Engineer: The target is large ribosomal subunit protein uL23, from the Terrabacteria group.

Target sequence: MHWRDIIRRPVVTEKSNLLADLNNQYTFVVHPRANKMQVKQAIELAWPNVRVEKIRIANMPAKRARRLRRVTIRKDGWKKAIVTLQPGNRIDLFEGV

Starting minibinder: DIKELLRRLRELFERYPRLKGLTIVFEKDGTTYRAKVVALFFPPDGVFAVLRSKGRYLYFFLNERDIEELIRALRRALQ

Computed backbone of the complex, before any changes:
């Protein structure tokens, strides 16, 4: 299993940055068909020194802008995973850089 | 070697913390971006970079060539 098939990108928002700093929780956009086990495996493959304590999946429904003549705004459905690491574990990253 | 490039990249941010607030000019695939580095994630085979440019977040997976360009862009920003 290639971990990048499951973990699409990190979610970097004001809220997700706060969760990472305070709660040891990291948020990722994941493959729409990924389950908790696949996400756990992908995280631990990508960062071998990290162990996942729990994963919460949130399915964000697709939004299609109606076919407006001049402007089309599309919000595709996506799945996010909120990953909580075991105490003392941190994903190797630089934030605010 | 990608491991060496990652080490050099880490050392730059450790040695020069002010890079965290600087705007850099970064080239990838023929496109030039003027952006700040928001976050870098270090999987074993590259860098997952999050940049911010003109109020938008940009997401890149950087290979060795891209990491070399990022290092050059960071060093230029220090001058």

Analyst: Every structure and every effect on binding described here comes from computation, not from experiment.

Engineer: The first step is L40H+F48E+V50E. What does it do?

Analyst: The modelled interface deteriorates. In the starting binder, Leu40 makes a backbone hydrogen bond with target Phe94, Phe48 rests on target Arg8, Arg9 and Pro10, and Val50 meets target Val12. The variant cannot be placed reliably. Trading hydrophobic side chains for polar or charged ones probably costs packing, though no single mutation can be blamed. The starting design remains the incumbent.

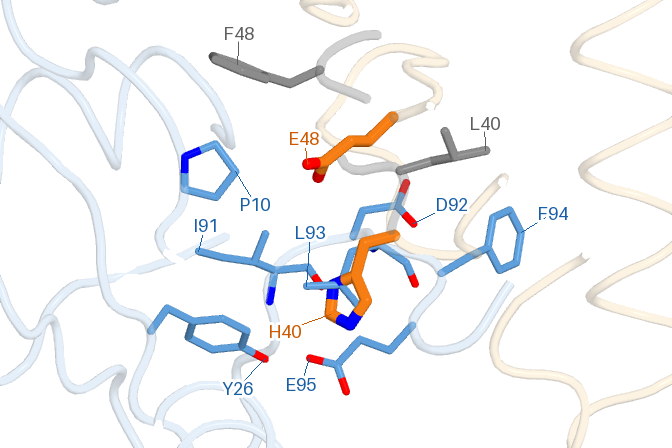
F48E and L40H overlaid on the earlier pose near target Pro10, Tyr26 and Phe94, with old side chains gray, new ones orange and target residues blue. In every panel, a dashed line is a polar contact in that particular model; the text goes by what most predictions agree on, which may be fewer bonds.

Engineer: What about Y57I+F61Q, both in the binder's fourth strand?

Analyst: Predicted affinity is lower, so the pair is dropped. Binder Tyr57 only grazes target Val12, whereas Phe61 lies against target Trp3 and Arg4. The variant's position is uncertain, but losing the ring at 61 is a plausible cause, since glutamine offers a tryptophan much less nonpolar surface.

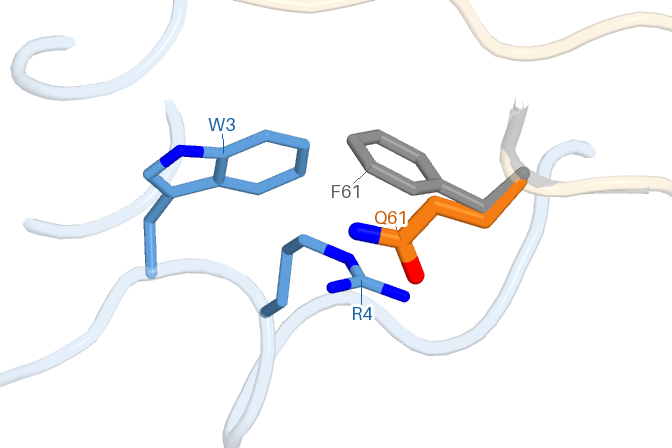
F61Q overlaid on the earlier pose, beside target Trp3 and Arg4.

Engineer: And F42I, in the loop after the second strand?

Analyst: Predicted binding is essentially unchanged, and Phe42 stays. Isoleucine keeps the backbone hydrogen bond and packing with target Asp92 but gives up the ring's contacts with target Leu93 and Phe94. In exchange it gains a backbone hydrogen bond to target Trp47, while binder Pro43 and Pro44 reach target Ala46 and Pro48, respectively. Gains and losses seem to cancel.

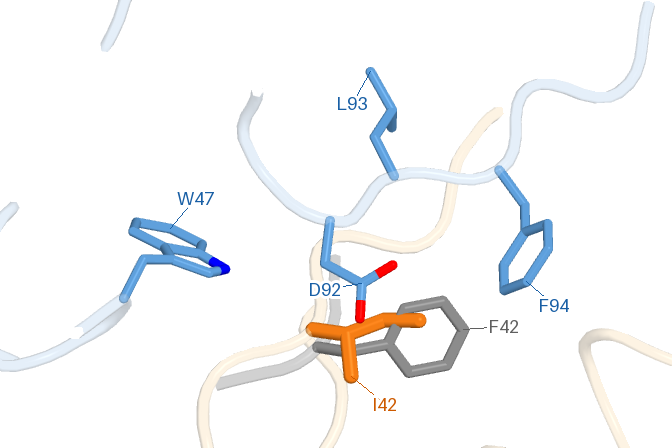
F42I with target Trp47, Asp92, Leu93 and Phe94.

Engineer: How does A39M+F41M+F61Y fare?

Analyst: The modelled interface improves, making this the incumbent. In the binder's second strand, Ala39 hardly reaches target Phe94, while Met39 extends to target Val12. Met41 retains phenylalanine's contacts with target Pro10, Trp47 and Leu93, and exchanges Ile91 for Phe28. Binder Tyr61 still covers target Trp3 and Arg4. Elsewhere, binder Phe48 picks up target Ile7, and binder Tyr57 settles against target Val12. Flexible methionines may fit this hydrophobic surface more closely, but the credit belongs to the whole set.

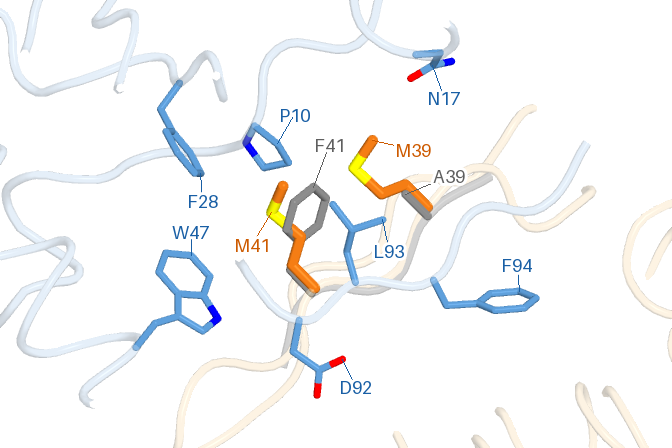
F41M and A39M among target residues including Pro10, Phe28, Trp47 and Leu93.

Engineer: What happens with F13L+M41D+V50I?

Analyst: It is predicted to bind far worse and is discarded. Binder Phe13, on the first helix, normally touches target Phe94, and Val50 touches target Val12. No dependable arrangement emerges for the variant. My main suspect is Asp41, which would put a charge where methionine nestles among target Pro10, Phe28, Trp47 and Leu93. Burying a carboxylate without a partner is costly, although the other mutations may contribute.

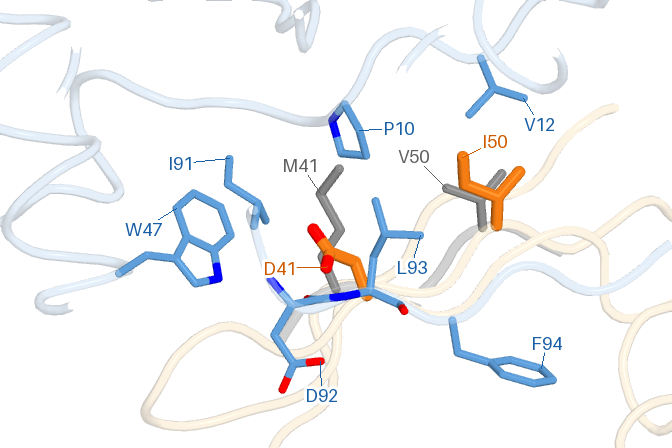
M41D and V50I overlaid on the earlier pose, near target Pro10, Val12, Trp47 and Leu93.

Engineer: Take K20A+F48Y next.

Analyst: The predicted effect is negative, so neither is adopted. Binder Lys20, on the second helix, lies along target Phe94 and Gly96 and shares a backbone hydrogen bond with target Val97. Alanine retains only the Gly96 contact. Binder Tyr48 keeps most of phenylalanine's neighbours, loses target Arg8, gains target Trp47 and hydrogen bonds to the backbone of target Ile7. That new bond does not rescue the pair, perhaps because shortening Lys20 sacrifices too much.

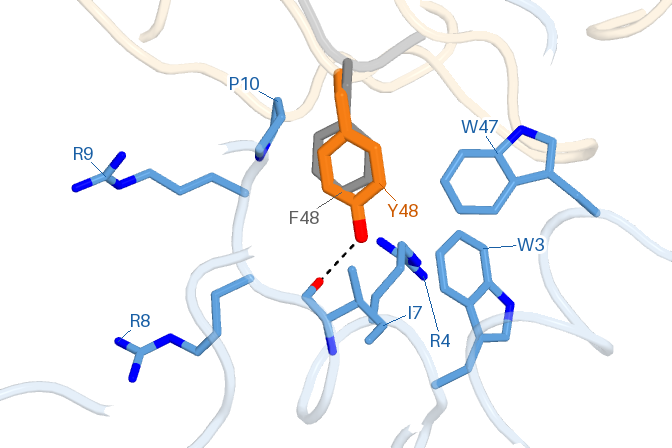
F48Y with target Trp3, Ile7, Arg8, Arg9, Pro10 and Trp47.

Engineer: Where does R10E+V38I leave things?

Analyst: Predicted affinity is lower, and the incumbent holds. Binder Arg10 forms a salt bridge with target Asp92, but glutamate has no lasting contact. Binder Ile38 preserves valine's backbone hydrogen bond with target Gly96. Binder Met39 and Met41 gain target Pro10 and Ile91, respectively, while binder Tyr57 leaves target Val12. The charge reversal is the likelier problem, as it turns attraction to Asp92 into potential repulsion.

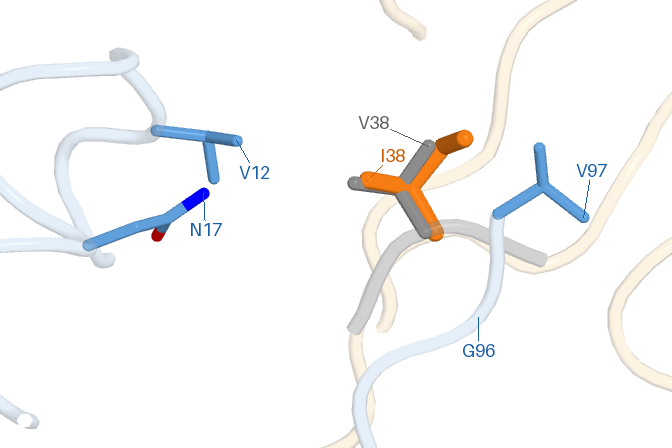
V38I near target Val12, Asn17, Gly96 and Val97.

Engineer: What does E14R do in the first helix?

Analyst: It makes no appreciable difference to predicted binding and is not kept. Neither glutamate nor arginine at binder position 14 engages the target consistently, which probably explains why reversing this charge matters so little.

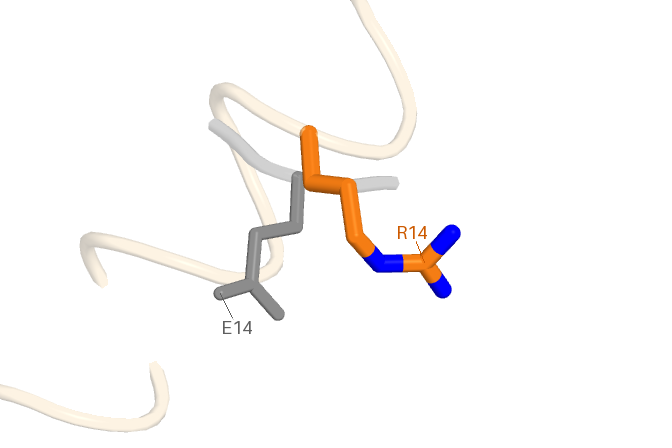
E14R, with no target residue close enough to be drawn.

Engineer: And V38Y+L40W+F42I?

Analyst: The modelled interface deteriorates sharply, ruling the set out. In the incumbent, binder Val38, Leu40 and Phe42 pair through their backbones with target Gly96, Phe94 and Asp92, respectively, and Leu40 also leans on Phe94. The variant has no trustworthy pose. F42I alone was neutral in the starting design, so suspicion falls on the bulky rings at 38 and 40, which may crowd the strand pairing.

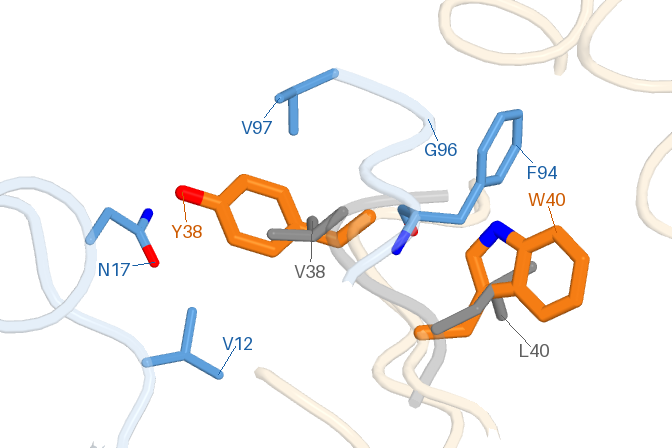
V38Y and L40W near target Val12, Asn17, Phe94 and Gly96.

Engineer: How about K20R+V50S?

Analyst: This pair is predicted to bind worse and is set aside. Binder Arg20 keeps its links to target Gly96 and Val97 but shifts from Phe94 to Glu95, hydrogen bonding to that residue's backbone. Binder Ser50 still touches target Val12. Binder Val38 gains target Val12 and Met39 gains target Pro10 and Leu93, while binder Tyr61 loses target Trp3. The contacts give no clear explanation, though the lost aromatic packing and serine's polarity could both matter.

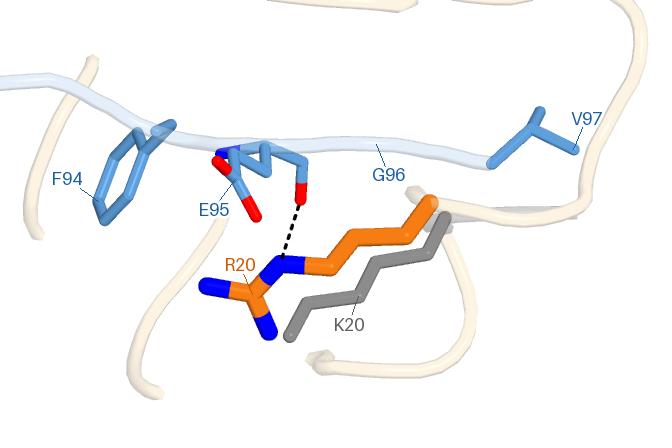
K20R beside target Phe94, Glu95, Gly96 and Val97.

Engineer: At the same positions, what does K20H+V50L give?

Analyst: Much lower predicted affinity, so Lys20 and Val50 remain. The binder's placement becomes uncertain, leaving no new contacts to interpret. Histidine may not reproduce lysine's flexible reach along target Phe94 and Gly96, and leucine may fit less well against target Val12. These effects cannot be separated.

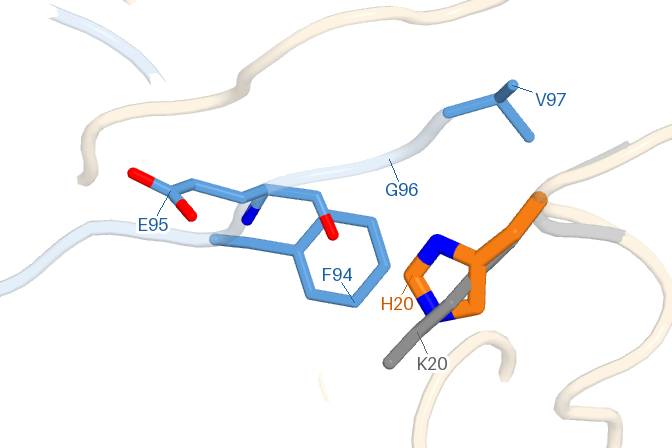
K20H overlaid on the earlier pose, beside target Phe94, Glu95, Gly96 and Val97.

Engineer: What comes of V37T+P43Y+F48V?

Analyst: The predicted effect is strongly negative, and the incumbent stands. Binder Val37 has a backbone hydrogen bond with target Val97, Pro43 sits against target Trp3 and Trp47, and Phe48 spans target Trp3 and Ile7 through Pro10. The variant finds no convincing fit. Valine is probably too small to cover phenylalanine's patch, and replacing proline may reshape the loop.

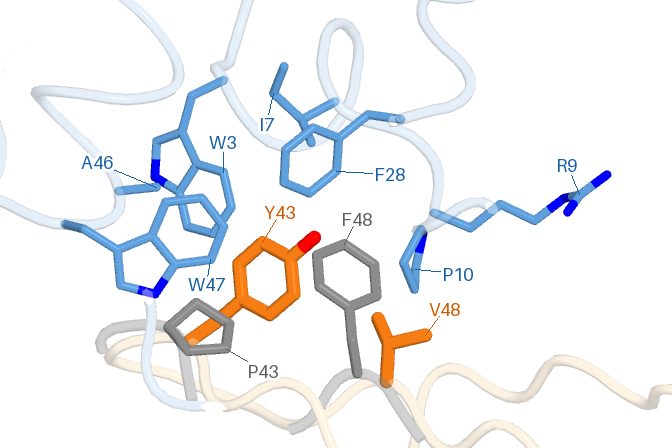
F48V and P43Y near target Trp3, Ile7, Arg9, Pro10 and Trp47.

Engineer: What about P44K, in that same loop?

Analyst: Predicted affinity is higher, and Lys44 joins the incumbent. Binder Pro44 touches only target Ala46. Lysine also contacts target Leu45 and Pro48, and forms a backbone hydrogen bond with Ala46. Binder Met41 gains target Ile91 and Pro43 gains target Ala46, though binder Tyr57 slips off target Val12. Unlike proline, lysine has a backbone NH to donate, so the benefit plausibly comes from that bond and the wider packing. No salt bridge appears.

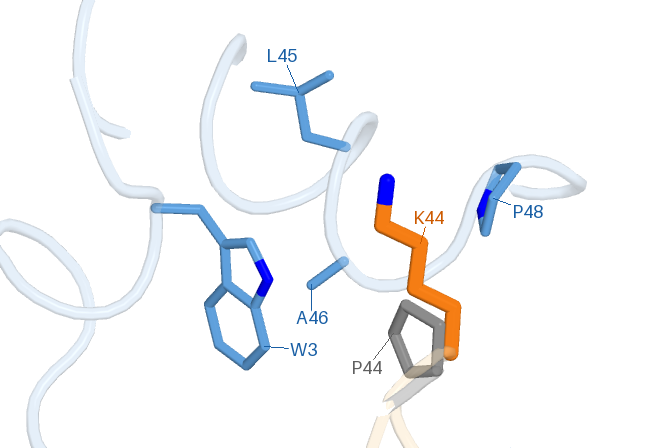
P44K with target Trp3, Leu45, Ala46 and Pro48.

Engineer: How does L40Y+Y59N compare?

Analyst: It is predicted to bind much worse and is not carried forward. Binder Leu40 pairs with the backbone of target Phe94, and binder Tyr59 lies against target Arg9. With the variant's pose unresolved, I can only infer that tyrosine fits poorly at 40, that asparagine is too short to cover the arginine, or both.

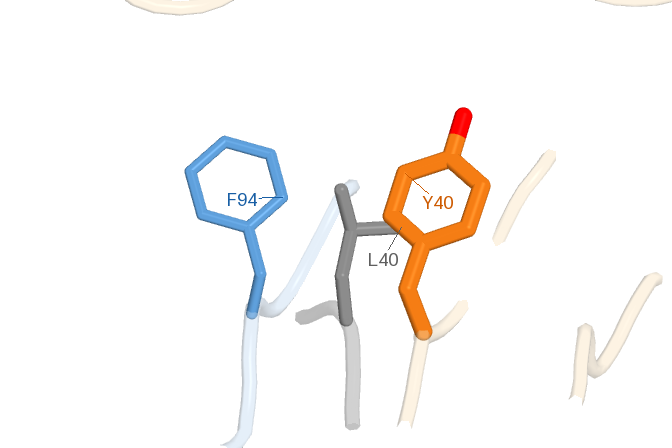
L40Y beside target Phe94.

Engineer: And V38Q+L40E+Y61E?

Analyst: Here the modelled interface deteriorates severely, with no reliable pose, so the incumbent is retained. Binder Val38 and Leu40 hydrogen bond to target Gly96 and Phe94 through the backbone. Any of these side chains permits such bonds in principle, but polar replacements may weaken the strand's hydrophobic support. Binder Glu61 also removes the ring that meets target Trp3 and Arg4.

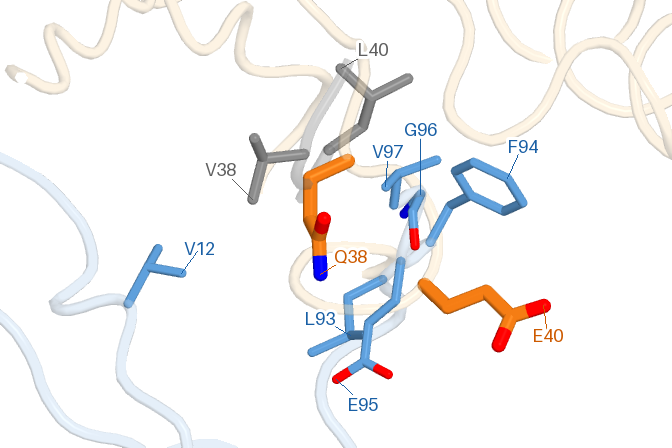
L40E and V38Q overlaid on the earlier pose, near target Val12, Phe94 and Gly96.

Engineer: What does G21Y+Y57L do?

Analyst: The predicted effect is positive, and both mutations are kept. Binder Gly21, in the second helix, scarcely meets target Val97, whereas tyrosine lays a side chain against it. Binder Tyr57 has no persistent contact by now, and leucine just brushes target Val12. The added packing at 21 looks the likelier source, but neither mutation appears alone.

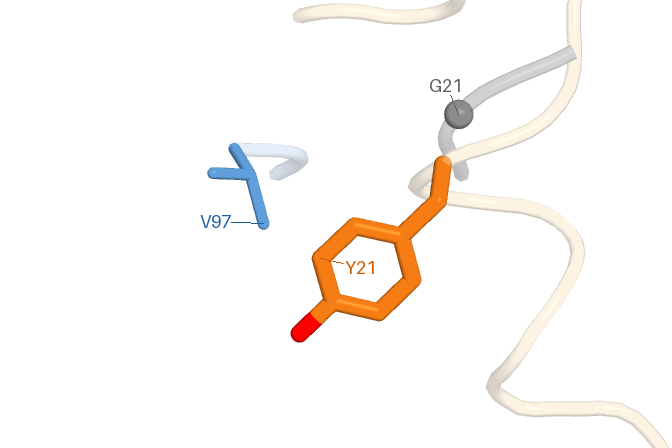
G21Y beside target Val97.

Engineer: Which design is best overall?

Analyst: This incumbent, carrying G21Y+A39M+F41M+P44K+Y57L+F61Y. It is predicted to bind far better than the start, and its interface is modelled with confidence.

Final sequence: DIKELLRRLRELFERYPRLKYLTIVFEKDGTTYRAKVVMLMFPKDGVFAVLRSKGRLLYFYLNERDIEELIRALRRALQ

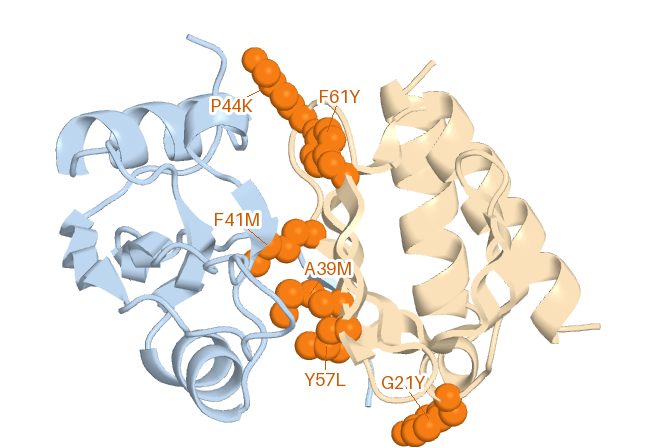
The final complex, with the target pale blue, the binder pale orange and side chains that differ from the start as orange spheres.

Engineer: So what does this target want from a binder?

Analyst: The predictions favor a strand paired with the target's C-terminal stretch, with binder Val38 and Leu40 bonding to the backbone of target Gly96 and Phe94. Hydrophobic side chains surround that pairing. Binder Met41 sits among target Pro10, Phe28, Trp47, Ile91 and Leu93, while binder Met39 and Val50 cover target Val12. Binder rings suit position 48, over target Trp3 and Ile7 through Pro10; position 59, against target Arg9; and position 61, against target Trp3 and Arg4.

At the edges, they favor binder Arg10 opposite target Asp92, binder Phe13 and Lys20 against target Phe94, and binder Tyr21 on target Val97. The binder's loop does well with Pro43 against the target's tryptophans and Lys44 bonding to the backbone of target Ala46.

They argue against acidic residues at binder position 10 or in the hydrophobic patch, bulky rings or polar groups at 38 and 40, and losing the rings at 48, 59 and 61. Those warnings all come from combined mutations, so each is an inference about the individual position.